# Side-chain preferences of a minibinder against a Zn-ribbon OB-fold protein

The target is a Zn-ribbon domain-containing OB-fold protein from Alphaproteobacteria, or possibly one domain of it. Its binding site combines an N-terminal strand, a sheet surface with its adjoining loops, and a largely hydrophobic helical region.

Target sequence: MKHQVSLEYSLAKGWLAPWIEGLRQGKAIASHCKTCGGAQFPPLRLCPDCRTPSDGWVTLSGRAAIQWRTTGADGDFAVAKFEGAHGATVLRSAHLPPDAAHGRLRACPEGPPILQLEPEPDL

Starting sequence of the 92-residue binder: GYFEYIEEEFIFNAKDSKGNPLEFIIDMELDEDGYLDIDADVYRVDKKGKKELMPFPESYHVNVSEDGEEGIVDFMYLMGLQIVQNYLLQNN

The two are predicted to dock like this:
């Protein structure tokens, strides 16, 4: 089946700078929707529910609940919902134990920013 | 659990950091054993509507767990979105 998706925004690095800096530090920086009160991670310029422009940034805890996973030659991915986020997203999961129920946003201090999970630290 | 054979095509329309229109064509095929193949191409669209294929051939070959059966089309969409975002981050 064919899906026609129109992304009515530019992912310009200038607007995304807080998100990119967060990814380098392992901080889950999300866009905020003042109308719905929700947060979008990864960030979106327009709220997908009400189409109100994002009014700023909020920092999520960085903890995510893993819904399910893939494996394969091209890497492992997980569908995960970050605490405080409106919906789920996909992240790389190569650093997670196979039976992990939760993960944390892994810092990417160098190179191209990527979305990846790591195990929760022992406390 | 066994998957149903599924073919999906996602066409994402976005813009790069300079405002140039981009068209991502992402074809996905899931077999009955949960093997998912993803192939993505990116085109830059000029003001006349002519498309230029960009150097960004991406292919993914992953196995989807049985837990993913109900949400598989949502997963395909999210993978497509991640491919779009990765291209924009790497090529801007």
């Amino acid at each position: 089946m064919k899906h026609q998706v129109s992304l009515e925004y530019s992912l310009a690095k200038g607007w995304l700078a807080p998100w990119i800096e967060g990814l380098r530090q392992g901080k889950a920086i999300a866009s905020h929707c003042k109308t719905c009160g929700g947060a979008q991670f990864p960030p979106l310029r327009l709220c997908p529910d009400c189409r109100t422009p994002s009014d700023g940034w909020v920092t999520l805890s960085g903890r995510a609940a893993i819904q399910w996973r893939t494996t394969g030659a091209d890497g492992d991915f997980a569908v995960a919902k970050f605490e405080g986020a409106h919906g789920a997203t996909v992240l790389r999961s190569a650093h997670l134990p196979p039976d992990a129920a939760h993960g944390r946003l892994r810092a990417c201090p160098e190179g191209p920013p990527i979305l990846q999970l790591e195990p929760e630290p022992d406390l | 659990g066994y998957f149903e054979y599924i073919e999906e095509e996602f066409i994402f329309n976005a813009k790069d950091s300079k405002g140039n229109p981009l068209e991502f064509i992402i074809d996905m095929e899931l077999d009955e054993d949960g093997y998912l193949d993803i192939d993505a191409d990116v085109y830059r669209v000029d003001k006349k509507g002519k498309k230029e294929l960009m150097p960004f051939p991406e292919s993914y070959h992953v196995n989807v767990s049985e837990d993913g059966e109900e949400g598989i089309v949502d997963f395909m969409y999210l993978m497509g979105l991640q491919i779009v975002q990765n291209y924009l981050l790497q090529n801007n």

The binder's first strand pairs with the target's N-terminal strand, its fifth strand runs beside target T70 to F77, and its helix extends from target W68 toward W19. Each design adds mutations to the current lead, the best design so far. All structures and effects on binding are computed, so they are plausible estimates rather than measurements.

## 1. Design D16T

D16T leaves predicted affinity about the same. At the end of the binder's first strand, aspartate has no steady partner, whereas threonine rests against target L11. The added contact brings no evident benefit, and the starting design remains the current lead.

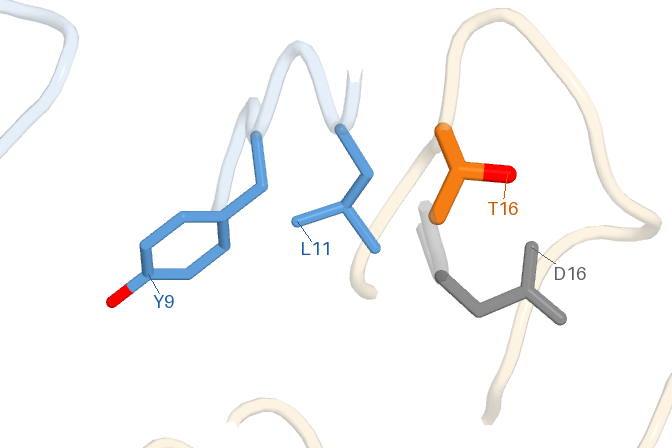
D16T near target Y9 and L11, with the old binder overlaid on the new pose, the old side chain gray, the new one orange and target residues blue. The close-ups each come from a single predicted structure, whose polar contacts are dashed; the text counts only contacts that most of the models share.

## 2. Design L89V

L89V comes out level in the prediction and is not kept. Near the end of the binder helix, leucine touches target W19, I20 and P113. The shorter valine retains P113 and exchanges the others for target L11, apparently an even trade.

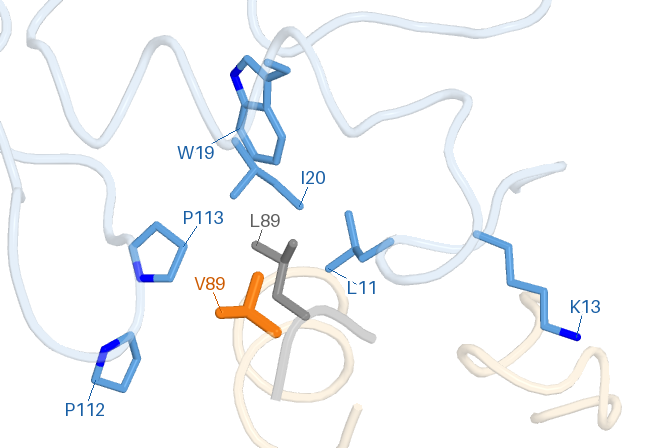
L89V among target L11, K13, W19, I20, P112 and P113.

## 3. Design F75Y

F75Y is predicted to destabilize the complex and is discarded. In the binder helix, phenylalanine nestles among target W68, T70, V79 and V90. The tyrosine variant cannot be placed reliably, but its hydroxyl would plausibly be costly to bury in this mostly nonpolar pocket.

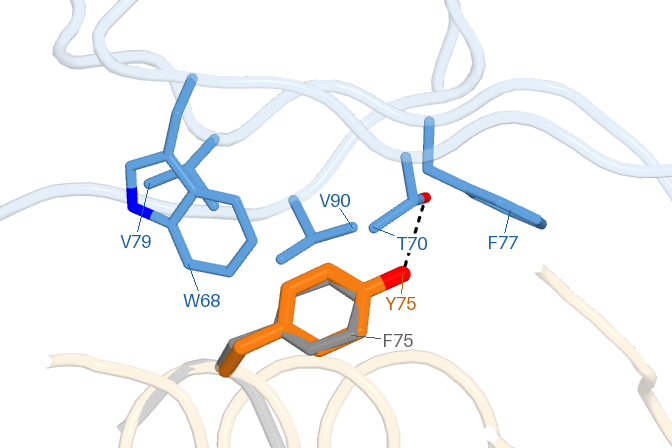
F75Y with target W68, T70, F77, V79 and V90.

## 4. Design F10W

F10W is predicted to boost binding and becomes the current lead. Phenylalanine on the binder's first strand contacts target H3, while tryptophan also reaches V5. The larger ring probably covers the paired strands more fully, outweighing the loss of a salt bridge between binder E9 and target K2.

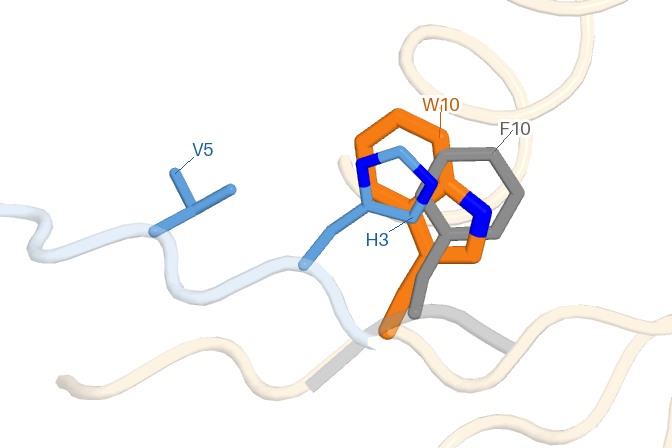
F10W beside target H3 and V5.

## 5. Design H61Q/Q85F

H61Q/Q85F comes out ahead in the prediction, and both mutations are carried forward. On the fifth strand, binder position 61 keeps its backbone hydrogen bond to target D74. In the helix, F85 lies against target W19 and P42 as glutamine does, but gives up a hydrogen bond to Y9.

Elsewhere, binder E9 regains its salt bridge, and binder Q82 loses a hydrogen bond to the backbone of target V90. These contacts do not clearly explain the gain, and neither mutation can be credited alone.

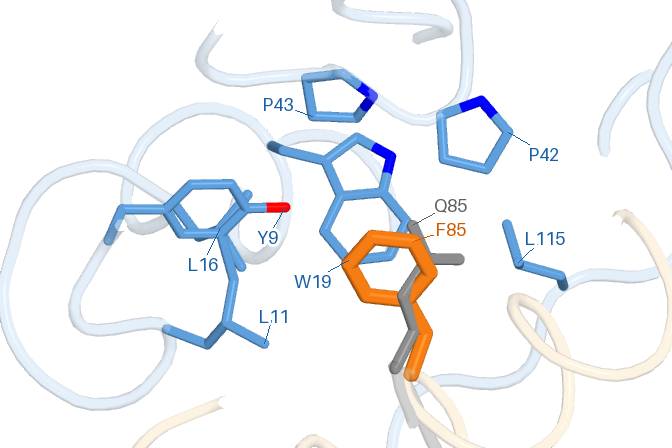
Q85F with target Y9, L11, L16, W19, P42, P43 and L115.

## 6. Design S59P/F85K

With S59P/F85K, predicted affinity falls sharply, and the pair is dropped. Binder S59 has no steady target contact, while F85 sits against target W19 and P42. No dependable arrangement emerges for the variant. Proline may distort the fifth strand, lysine may bring charge into a nonpolar patch, or both may contribute.

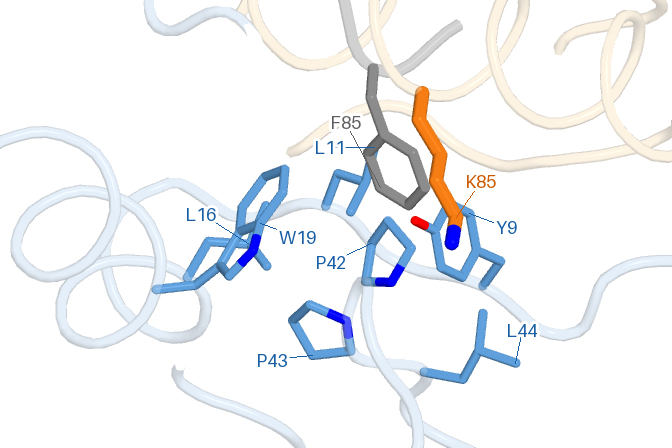
F85K with target Y9, L11, L16, W19, P42, P43 and L44.

## 7. Design E8F/Y60L

E8F/Y60L is predicted to diminish binding, so the current lead stands. On the binder's first strand, F8 still touches target H3 but loses glutamate's hydrogen bond to it. On the fifth, Y60 contacts target D74 and F77 and hydrogen-bonds to R92, whereas leucine keeps only D74. The salt bridge from binder E9 and the contact of binder D67 with target W68 also disappear. Either mutation could be responsible.

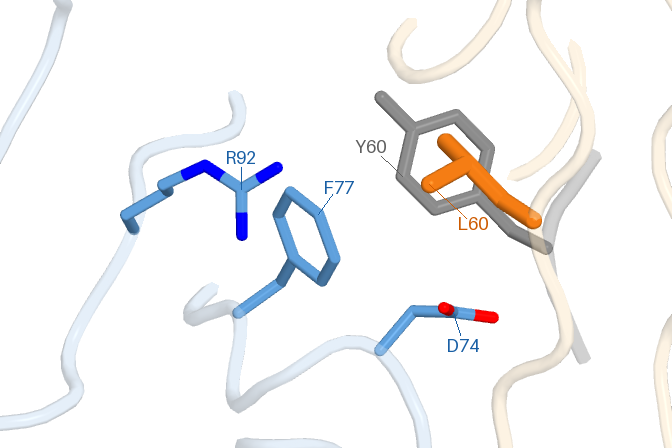
Y60L beside target D74, F77 and R92.

## 8. Design Y60E/Q61D

Y60E/Q61D comes out far behind in the prediction and is set aside. Both original binder residues contact target D74, and the tyrosine also engages F77 and R92. The variant's placement is uncertain, but new carboxylates beside D74 would be expected to repel it, and losing the aromatic ring may add to the cost.

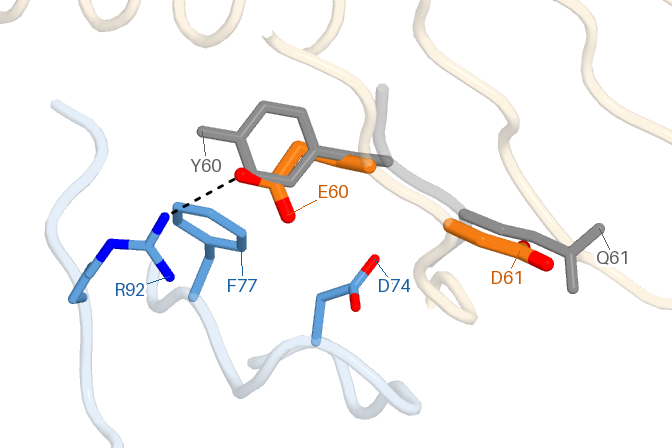
Y60E/Q61D near target D74, F77 and R92.

## 9. Design E8L

E8L is predicted to destabilize the complex severely and is not adopted. The binder's glutamate lies along target H3 and hydrogen-bonds to it, while leucine yields no trustworthy model of the complex. This suggests that position 8 needs a side chain capable of a polar interaction with the histidine.

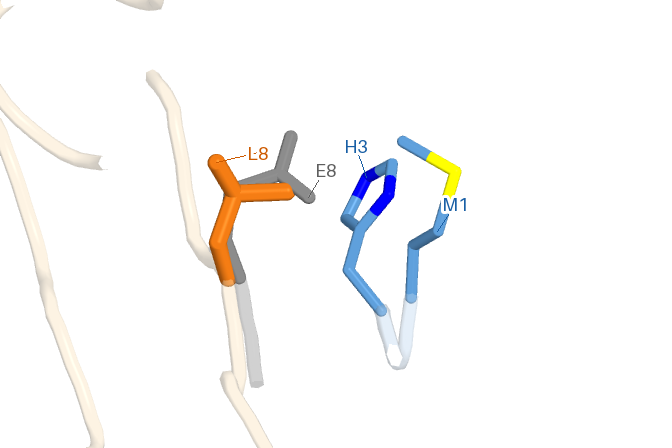
E8L beside target M1 and H3.

## 10. Design Q82Y

Predicted affinity rises with Q82Y, which joins the current lead. From the middle of the binder helix, glutamine only grazes target F77, V90 and R92. Tyrosine settles against these residues, reaches L91 and L115, and hydrogen-bonds to R92. It appears to fill an underused space while supplying a polar partner.

Nearby, binder Q61 gains a main-chain hydrogen bond with target D74, binder V62 also meets D74, and binder L78 reaches target A88.

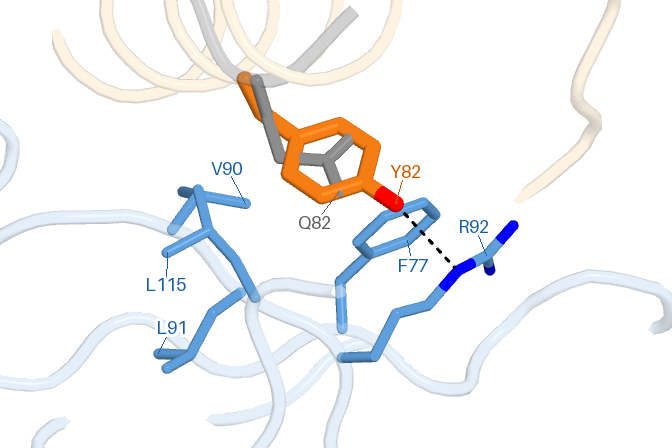
Q82Y among target F77, V90, L91, R92 and L115.

## 11. Design E8K/V84A

E8K/V84A comes out behind in the prediction, and neither mutation is kept. Lysine preserves the contact and hydrogen bond with target H3, and alanine in the helix, like valine, only brushes target L7. The losses lie elsewhere: binder E7 no longer pairs with target M1, and binder Y60 and Q61 lose some contact with target D74, although binder F85 gains target Y9. The cause cannot be assigned to either mutation.

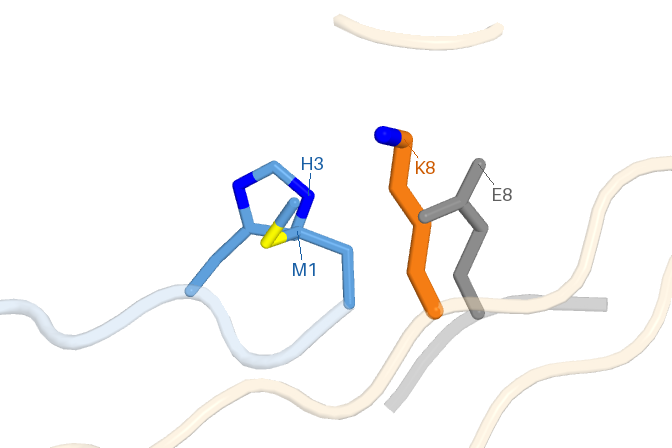
E8K beside target M1 and H3.

## 12. Design N63D

N63D is predicted to diminish binding greatly and is rejected. This fifth-strand position keeps its main-chain hydrogen bond with target T71, yet binder Y60, Q61 and V62 each lose an interaction with target D74. Since aspartate and asparagine are similar in shape, the likely cause is negative charge near a loop that already carries an acid.

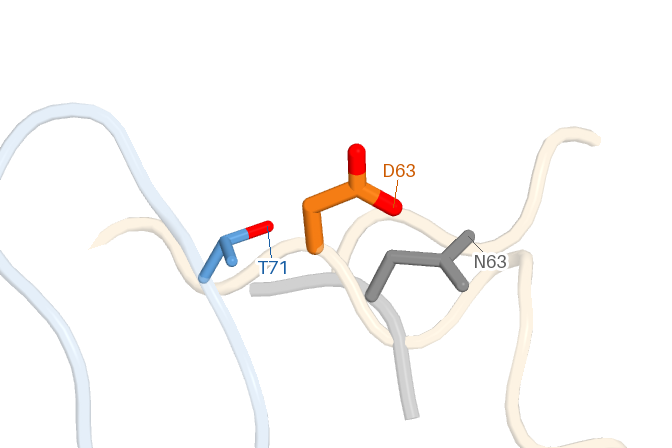
N63D next to target T71.

## 13. Design L78T

Predicted affinity falls steeply with L78T, so leucine stays. From the binder helix it spans target A88, T89 and V90, whereas threonine no longer reaches A88. Binder V62 also loses target D74, and binder Y82 loses target L91. A shorter, polar side chain with lower helix propensity probably supports this region less well.

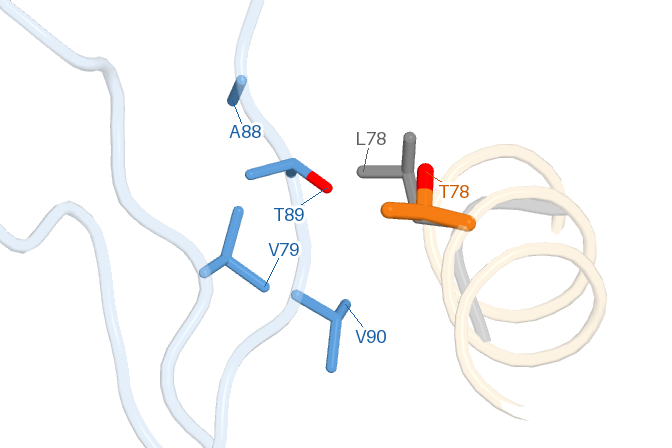
L78T with target V79, A88, T89 and V90.

## 14. Design N13M

N13M makes no appreciable difference to predicted binding and is not carried forward. With either residue, the binder's first strand forms main-chain hydrogen bonds with target V5 and L7, which may explain why the side chain matters little.

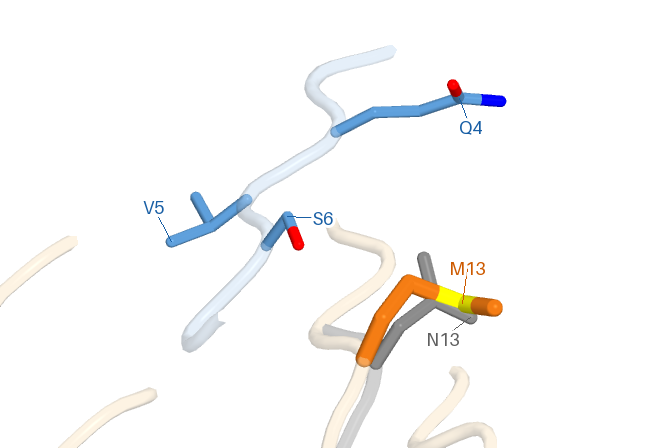
N13M alongside target Q4, V5 and S6.

## 15. Design I11L

The prediction puts I11L on a par with the current lead, which is retained. Both isomers pair through the binder backbone with target H3 and V5 and lean against Q4, so the position of the branch seems unimportant here.

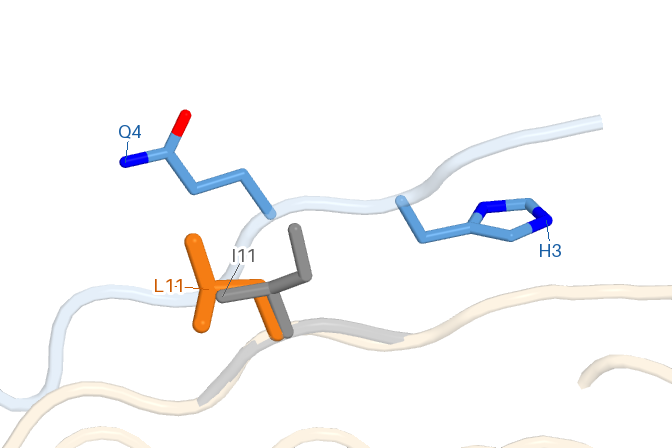
I11L alongside target H3 and Q4.

## 16. Design F85Q

F85Q is predicted to stabilize the complex and becomes the current lead. The restored glutamine gives up phenylalanine's contact with target L11, keeps W19 and P42, and hydrogen-bonds to Y9. Binder K15 now pairs with the backbone of target Y9, binder L88 touches Y9 too, and binder F12 meets target L7.

Glutamine may therefore help secure the segment that follows the target's N-terminal strand. The result hints that H61Q drove the gain in design 5, but Q82Y has since changed the background.

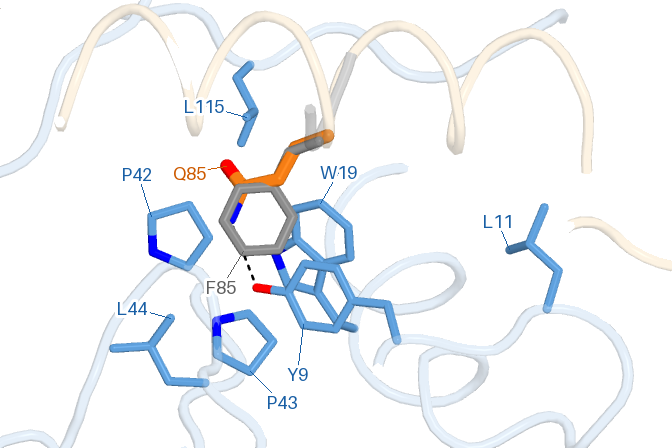
F85Q with target Y9, L11, W19, P42, P43, L44 and L115.

## 17. Design L89I

L89I comes out far behind in the prediction and is discarded. The binder's leucine now contacts target W19, I20, L23, P113 and L115, and isoleucine keeps all but I20. Binder Y82 also loses its hydrogen bond to target R92, while binder V62 and D67 lose target D74 and W68, respectively. Branching near the backbone is not a sufficient explanation, because valine is neutral in design 2. The fuller packing in this background may be more sensitive to shape.

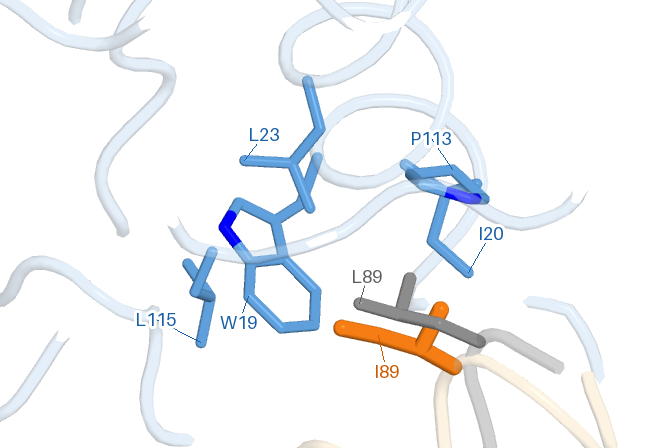
L89I among target W19, I20, L23, P113 and L115.

## The resulting binder and the target's preferences

Design 16 is the best overall. It differs from the start by F10W/H61Q/Q82Y and comes out far ahead of it in the prediction, with a confidently modelled interface.

Final sequence: GYFEYIEEEWIFNAKDSKGNPLEFIIDMELDEDGYLDIDADVYRVDKKGKKELMPFPESYQVNVSEDGEEGIVDFMYLMGLYIVQNYLLQNN

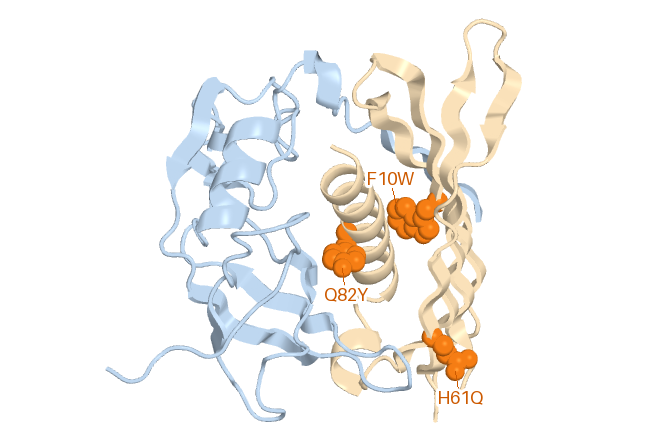
The final complex, with the target pale blue, the binder pale orange and side chains that differ from the start as orange spheres.

The predictions favor a binder that pairs its backbone with two stretches of the target and lays a mostly hydrophobic helix against it. On the binder's first strand, they favor hydrogen-bonding glutamate at position 8 and a broad aromatic ring at 10, while 11 and 13 tolerate the substitutions tried. On the fifth strand, they favor uncharged Y60, Q61 and N63, although positions 60 and 61 are tested only in double mutations.

Along the binder helix, the predicted preferences are phenylalanine at 75, leucine at 78 and 89, tyrosine at 82 to fill the space by target R92, and glutamine at 85 to bond with target Y9. The predictions argue against acidic residues near the target's D74 loop and, on the binder, against leucine at 8, a ring hydroxyl at 75, a small polar residue at 78 and isoleucine at 89.